# Fitting a minibinder to a helical protein surface

How can a small protein cover nonpolar side chains that lie among charged ones? Shielding a greasy surface from water is generally favorable, but burying a charge without a partner is costly. A helical site on a putative membrane protein from Actinoplanes poses this problem to a 67-residue minibinder.

Target sequence: MLLRRMMLTLGVAGSLLLAPVTAQAAAFETRDVAFLHAAHQANVAEISAGRLAWNKTTNPAVKRVAAALMVDHIKMDFEVYQTARPLYVRLPEGTNEEQRALHRRYELAPRDTFDEYFVSTQLAGHRQTLRMLEEQVEEGAEPSVRAVAEKAIPVIERHGALLREAAQSLGIAGYVGKGGRPTA

Starting binder: MFKFTEEEIDELVEIFDKAKSEGGYEELEDVIDNIDDPEVVYIIGKAYKLYYNTKDKEKTRKYLRKF

This is the structural model for those sequences.
């Protein structure tokens, strides 16, 4: 009688414990892995784009952005590797299709249009990256993966500032204000 | 062009090994932060990735000797 009552209580407690653990494990495998993959691919793409721009541009403001993209995304990718390894997350070897297409457009861009095209597309890409980071900070399950996103946010914000300065230098529409700041 | 000395290569490989095995990359970041040429930083980043994936110090030294 007493043993059967304890078994029934244990079964109910076991079900509650399994549900929370199972939900966290599933969230980790789905969201956290996807974030580490996307973060790594973004870093690889931005290192490559920064290097291309460093060698292609003659504009000092674009060179500053290019150097910052290379150095900072290399450093951020160290963090991704260090976080992925103890979690047994394999990182993708290549970039995604959209990233490869953009890189090819950078390669093909004429030198007289490259700087404006690079800065405009990098501004849009960094806004998208910032949203991805904020979503991971809010919704990520694994604390070490959330920390990657948290540390990346101020870096991505600094890149946005450099890109806006380059946009002003280039006279890009929406970045030459009448006593106001550009909103891009 | 740019070339690493054998002493610089040995130092870099030991820094890579510490970063990988001890879980910290502050020394590696400090090295990178003191380099003005982003092409050199790019080479170091590629060499670290090679070491991280292979755990092979000699293969990593051979890679760095190309530069």
């Amino acid at each position: 009688m007493l043993l059967r009552r304890m078994m029934l209580t244990l079964g109910v407690a076991g079900s509650l414990l399994l549900a929370p653990v199972t939900a966290q494990a599933a969230a980790f495998e789905t969201r956290d892995v996807a974030f580490l993959h996307a973060a790594h691919q973004a870093n690889v793409a931005e290192i490559s784009a920064g290097r291309l721009a460093w060698n292609k541009t003659t504009n000092p403001a674009v060179k500053r952005v290019a150097a910052a993209l290379m150095v900072d995304h290399i450093k951020m990718d160290f963090e991704v590797y260090q976080t992925a390894r103890p979690l047994y997350v394999r990182l993708p070897e290549g970039t995604n299709e959209e990233q490869r297409a953009l890189h090819r457009r950078y390669e093909l861009a004429p030198r007289d249009t490259f700087d404006e095209y690079f800065v405009s597309t990098q501004l849009a890409g960094h806004r998208q990256t910032l949203r991805m980071l904020e979503e991971q900070v809010e919704e990520g399950a694994e604390p070490s993966v959330r920390a990657v996103a948290e540390k990346a946010i101020p870096v991505i914000e600094r890149h946005g500032a450099l890109l806006r300065e380059a946009a002003q230098s280039l006279g890009i529409a929406g970045y030459v204000g009448k006593g106001g700041r550009p909103t891009a | 062009m740019f070339k690493f000395t054998e002493e610089e290569i040995d130092e870099l490989v030991e820094i890579f090994d510490k970063a990988k095995s001890e879980g910290g990359y502050e020394e590696l970041e400090d090295v990178i932060d003191n380099i003005d040429d982003p092409e050199v930083v790019y080479i170091i980043g590629k060499a670290y990735k090679l070491y991280y994936n292979t755990k092979d110090k000699e293969k990593t030294r051979k890679y760095l000797r190309k530069f």

All structures and shifts in binding described here are computed predictions, not experimental observations. Each design changes the incumbent, the best binder so far, and its changes carry forward only if it ranks better.

## The surface around target Phe78 and Ile74

What happens on changing leucine 28 to glutamine, where the binder's second helix rests on target Phe78?

Result: The design ranks worse. Gln28 still meets Phe78 and hydrogen-bonds to target Gln82, but binder Gly23 loses its backbone bond to Gln82 and binder Tyr25 leaves Phe78. An amide is probably poorer cover for the ring.

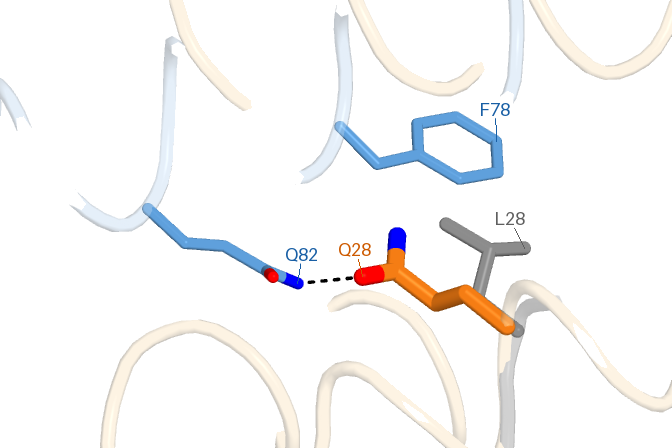
Leucine 28 to glutamine by target Phe78 and Gln82, old binder overlaid on the new pose, with the old side chain gray, the new orange and target residues blue. Here and below, any dashes link polar atoms that lie close in one sampled model; the text counts only contacts that most of the models share.

In the binder's third helix, Gly45 only grazes target Ile74. What comes of changing glycine 45 to glutamate?

Result: It ranks worse. Glu45 lies against Ile74 but brings its charge near target Asp77, and binder Gly23 loses its bond to target Gln82. Repulsion between the acids may outweigh the added contact.

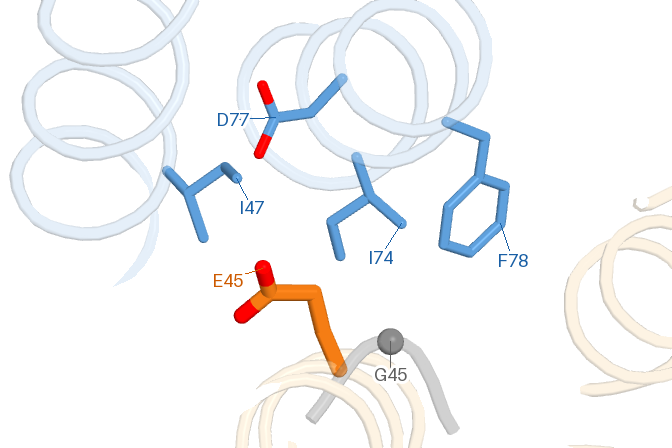
Glycine 45 to glutamate, with target Ile47, Ile74, Asp77 and Phe78.

Binder Leu28 touches target Phe78, and binder Glu29 touches target Lys75. What about changing leucine 28 to arginine and glutamate 29 to methionine?

Result: The pair ranks far worse. Met29 reaches Phe78, but Arg28 finds no lasting partner, binder Ile32 leaves Phe78, and binder Gly23 loses its backbone bond. A charge replacing leucine is a plausible cause, though neither change is tested alone.

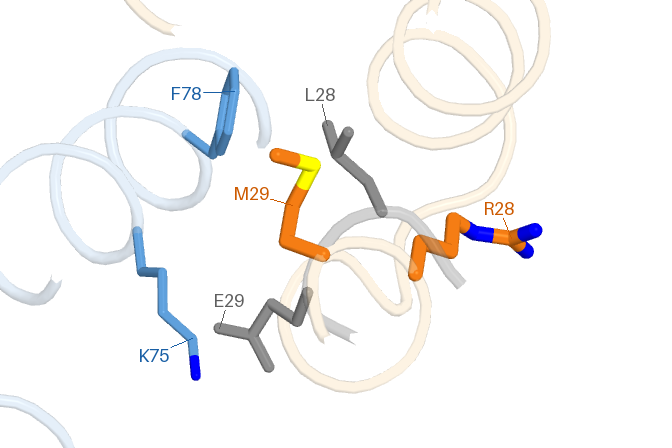
Leucine 28 to arginine and glutamate 29 to methionine, with target Lys75 and Phe78.

How does changing isoleucine 32 to serine fare, where the second helix meets target Lys75 and Phe78?

Result: This ranks far worse, and the binder cannot be placed reliably. Small, polar serine presumably removes nonpolar bulk that helps seat the helix.

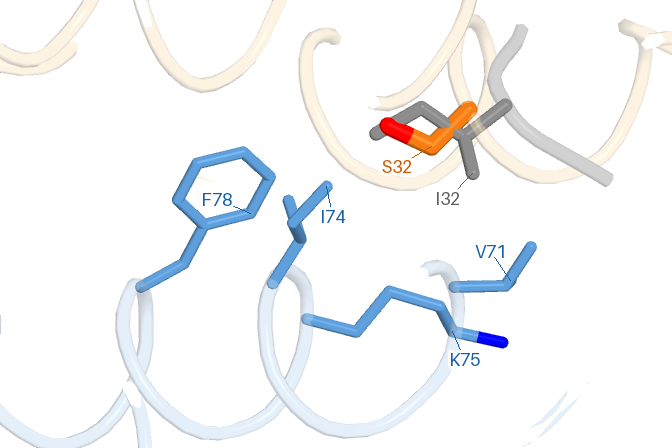
Isoleucine 32 to serine, with target Val71, Ile74, Lys75 and Phe78.

Back at the binder's faint contact with target Ile74, what follows from changing glycine 45 to tyrosine?

Result: The design ranks better and becomes the incumbent. Tyr45 covers target Ile47, Ile74 and Asp77 and hydrogen-bonds to the aspartate. Binder Val41 gains target Ile74 and binder Tyr48 gains target Tyr81, while binder Pro38 leaves target Ala67. The ring seems to fill vacant space while offering the acid a hydroxyl partner.

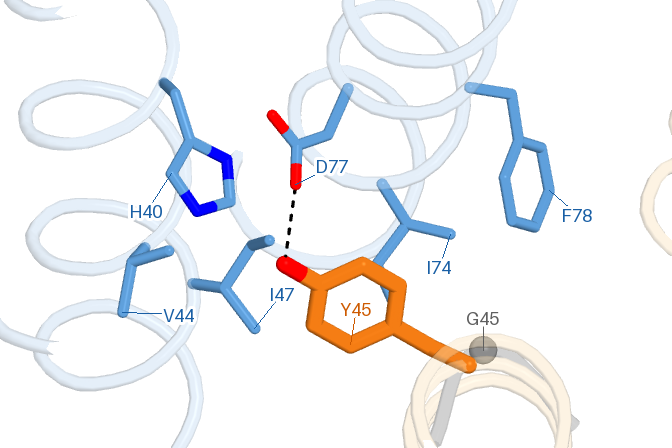
Glycine 45 to tyrosine, with target His40, Val44, Ile47, Ile74, Asp77 and Phe78.

## The nonpolar patch and its borders

Binder Tyr42, in the third helix, spans target Ile47, Arg51 and Met70. What does changing tyrosine 42 to isoleucine do?

Result: It ranks worse. Ile42 keeps Arg51 and Met70 but loses Ile47, and binder Lys46 now sits near the likewise positive Arg51. The shorter side chain probably cannot span this patch.

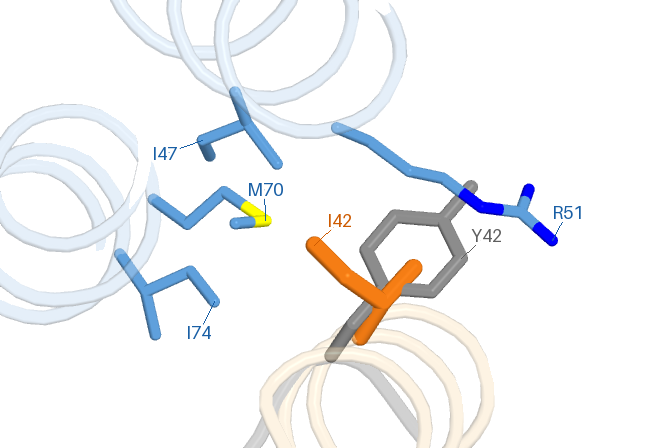
Tyrosine 42 to isoleucine, with target Ile47, Arg51, Met70 and Ile74.

Binder Leu28 contacts target Phe78, while Lys49 in the third helix contacts target Tyr81. What about changing leucine 28 to phenylalanine and lysine 49 to methionine?

Result: The ranking is about the same. Phe28 keeps Phe78, and Met49 moves to target Val44. Gains elsewhere, including binder Tyr25 against Tyr81, may offset losses, including binder Tyr48 against Phe78.

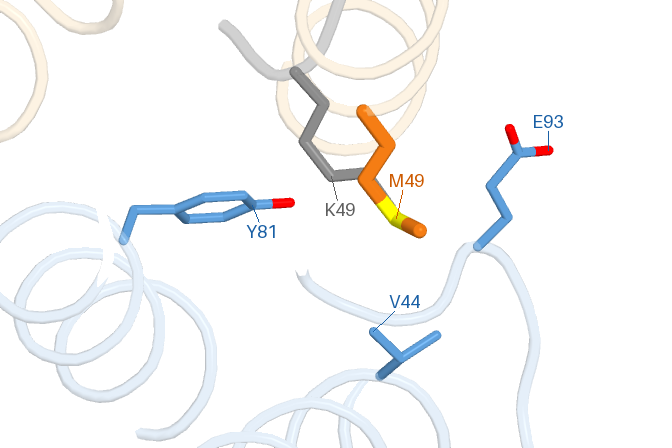
Lysine 49 to methionine, with target Val44, Tyr81 and Glu93.

What happens on changing isoleucine 32 to tyrosine, at the binder's contact with target Lys75 and Phe78?

Result: The design ranks worse. Tyr32 trades both partners for target Ile74, which binder Val41 loses, and binder Tyr45 parts from target Asp77. Together with serine, this suggests that the position needs a medium-sized nonpolar side chain.

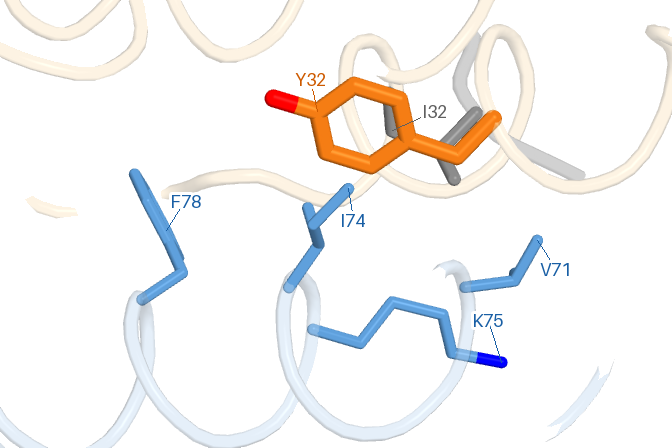
Isoleucine 32 to tyrosine, with target Val71, Ile74, Lys75 and Phe78.

In the incumbent's second helix, Glu29 lies near another acid, target Glu79. How does changing glutamate 29 to arginine fare?

Result: It ranks about level. Arg29 forms a salt bridge with Glu79 and a hydrogen bond to target Gln82. These contacts look favorable, but may only repay the cost of shedding water.

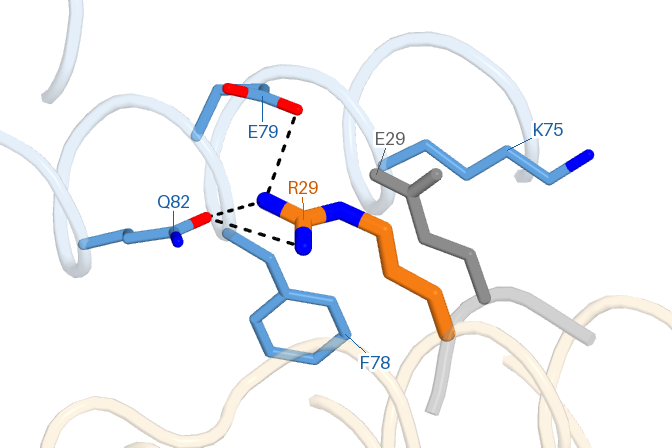
Glutamate 29 to arginine, with target Lys75, Phe78, Glu79 and Gln82.

Binder Lys55 sits in a loop without a consistent target partner. What comes of changing lysine 55 to glutamine?

Result: The ranking is essentially unchanged. Gln55 also stays free of the target, which likely explains the indifference.

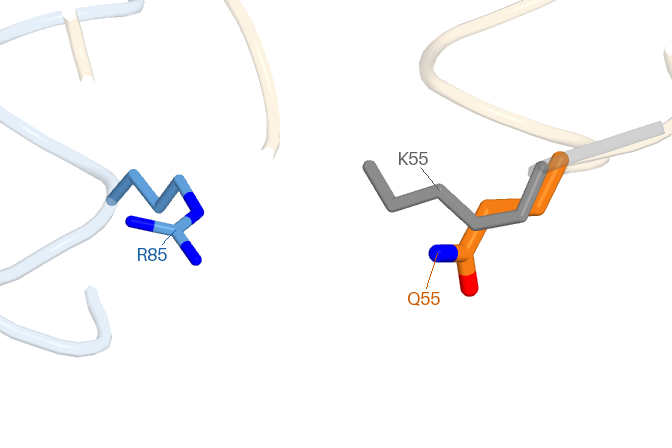
Lysine 55 to glutamine, with target Arg85.

## The ends of the site, at target Trp54 and Arg85

Early in the third helix, binder Glu39 leans on target Arg51, forms a salt bridge with it, and hydrogen-bonds to target Asn55. What follows from changing glutamate 39 to isoleucine?

Result: This ranks better, making it the incumbent. Ile39 nestles against target Arg51, Trp54 and Met70, and the binder repositions. Its Ser21 backbone bonds to target Arg85, its Glu29 reaches target Phe78, and its Tyr25 meets target Tyr81 as its Lys49 leaves. Nonpolar cover and the new seating apparently outweigh the lost polar bonds.

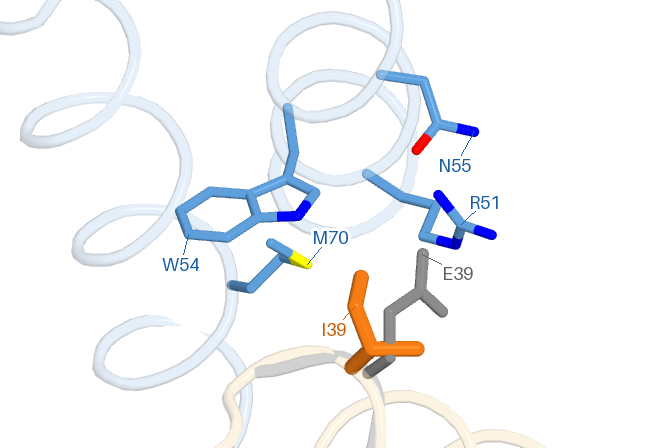
Glutamate 39 to isoleucine, with target Arg51, Trp54, Asn55 and Met70.

Binder Gly23, in the loop before the second helix, brushes target Gln82 and Arg85. What does changing glycine 23 to asparagine do?

Result: It ranks worse. Asn23 holds no target residue, and the binder moves, losing its Ser21 bond to Arg85, its Glu29 contact with target Phe78 and its Ile39 contact with target Arg51. Glycine's small size or flexibility may let this loop fit.

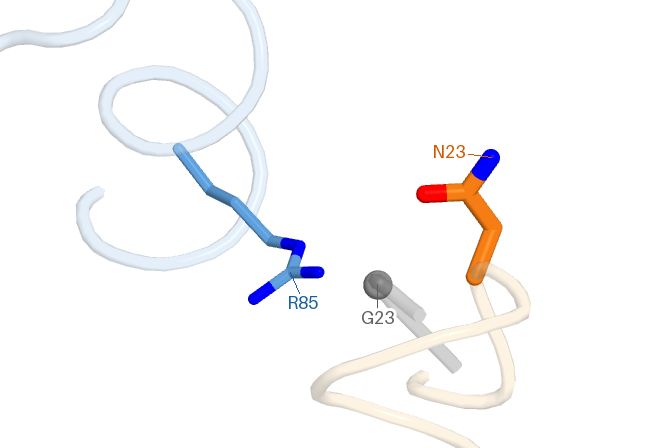
Glycine 23 to asparagine, with target Arg85.

## The target helix from Val71 to Arg85

Along the third helix, binder Val41 touches target Ile74, and binder Tyr48 touches target Phe78 and Tyr81. What about changing valine 41 to alanine and tyrosine 48 to phenylalanine?

Result: The pair ranks better and is the new incumbent. Ala41 only skims target Val71 and Ile74, while Phe48 keeps both aromatic partners. The backbones of binder Gly24 and Tyr25 gain hydrogen bonds to target Gln82, as binder Lys49 and Tyr52 lose theirs to the target backbone. The binder may settle more favorably, but neither change can be credited alone.

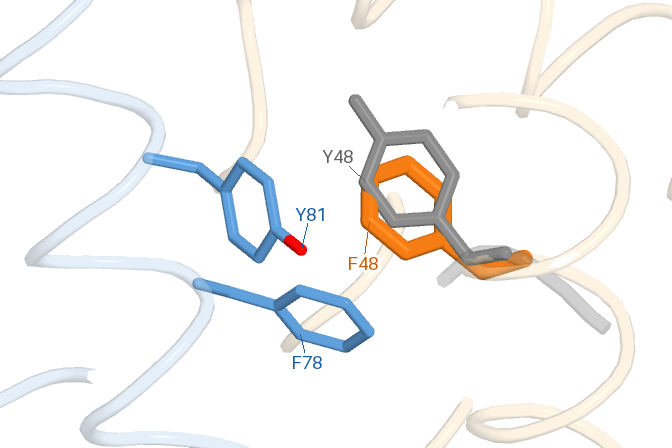
Tyrosine 48 to phenylalanine, with target Phe78 and Tyr81.

How does changing glutamate 22 to glutamine fare, where the binder's first helix just reaches target Arg85?

Result: It ranks much the same. Gln22 is equally marginal, so the charge here probably matters little.

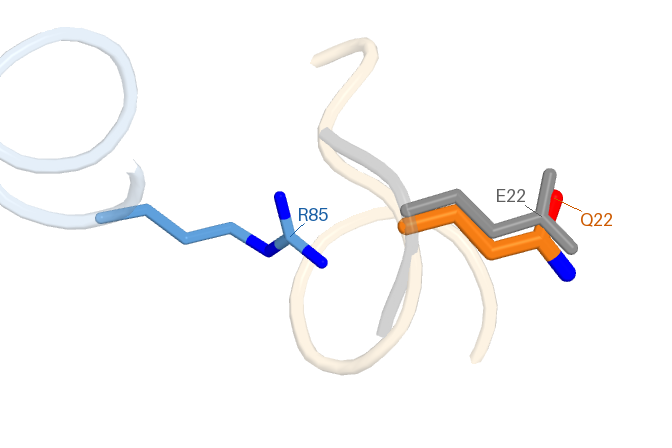
Glutamate 22 to glutamine, with target Arg85.

Binder Glu29 now lies against target Lys75, Phe78 and the like-charged Glu79. What comes of changing glutamate 29 to arginine in this setting?

Result: Again the ranking holds about level. Arg29 keeps Lys75 and Phe78, pairs with Glu79 and hydrogen-bonds to target Gln82. Binder Gly24 and Tyr25 lose their backbone bonds to Gln82, so gains and losses may cancel.

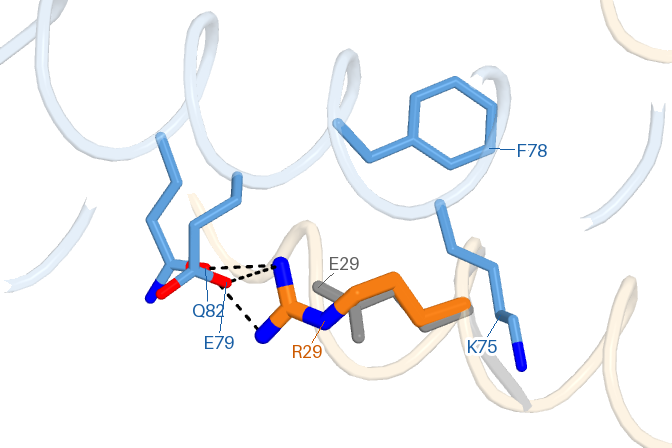
Glutamate 29 to arginine by target Lys75, Phe78, Glu79 and Gln82, old binder overlaid on the new pose.

Binder Leu28 meets target Phe78, while binder Tyr45 covers target Ile47, Ile74 and Phe78 and bonds to target Asp77. What follows from changing leucine 28 to tyrosine and tyrosine 45 to valine?

Result: The design ranks far worse, and no dependable arrangement of the complex emerges. Valine lacks tyrosine's reach and hydroxyl, a likely cost, but Tyr28 may share the blame.

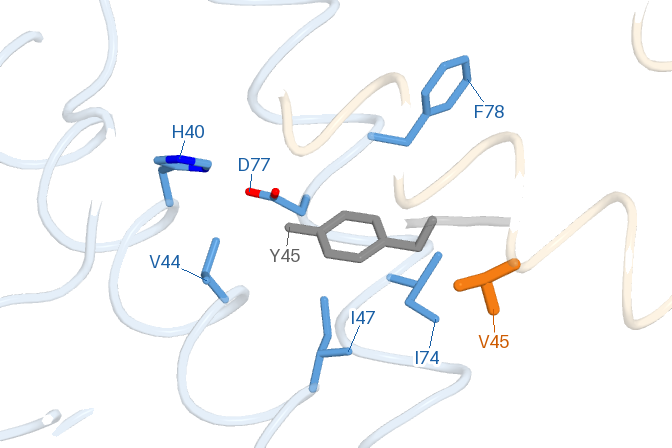
Tyrosine 45 to valine, with target His40, Val44, Ile47, Ile74, Asp77 and Phe78.

In the second helix, binder Tyr25 touches target Phe78, Tyr81 and Gln82, and its backbone bonds to Gln82. What happens on changing tyrosine 25 to phenylalanine?

Result: The two rank about equally. Phe25 preserves these contacts, though binder Glu29 eases off target Glu79. The hydroxyl appears dispensable.

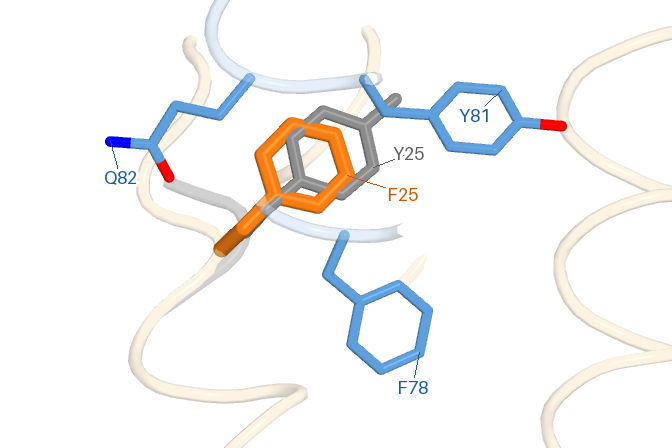
Tyrosine 25 to phenylalanine, with target Phe78, Tyr81 and Gln82.

## The whole interface

The best design carries glycine 45 to tyrosine, glutamate 39 to isoleucine, valine 41 to alanine and tyrosine 48 to phenylalanine. It ranks far better than the start, and its interface is predicted with confidence.

Final binder: MFKFTEEEIDELVEIFDKAKSEGGYEELEDVIDNIDDPIVAYIIYKAFKLYYNTKDKEKTRKYLRKF

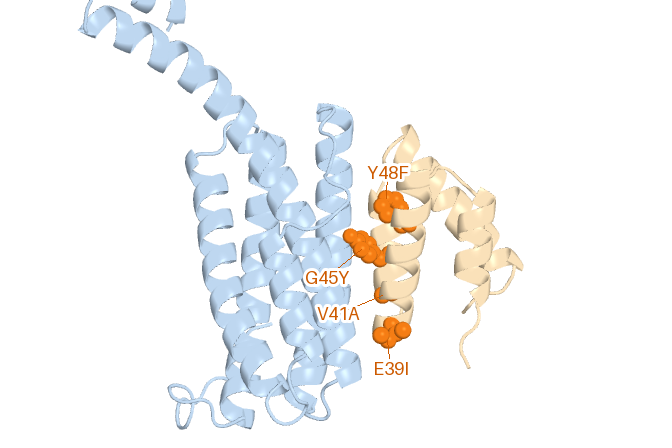
The final complex, with the target pale blue, the binder pale orange and side chains that differ from the start as orange spheres.

The predictions favor a largely nonpolar binder face with well-placed polar partners. At its center, binder Tyr45 covers target Ile47 and Ile74 while bonding to target Asp77, and medium-sized binder Ile32 sits against target Ile74 and Lys75. Around target Phe78 and Tyr81, they favor aromatic rings at binder positions 25 and 48 and a nonpolar residue at 28. Toward target Arg51, Trp54 and Met70, they favor isoleucine at binder position 39 and the reach of tyrosine at 42. Glycine suits binder position 23, where the nearby backbone bonds to target Gln82 and Arg85.

In the binder, the predictions argue against an acid at 45, a polar residue at 28, serine or a bulky ring at 32, a shorter side chain at 42, and asparagine at 23. A new salt bridge to target Glu79 brings no clear predicted gain, so well-fitted nonpolar cover appears to count for more here than added charge pairs.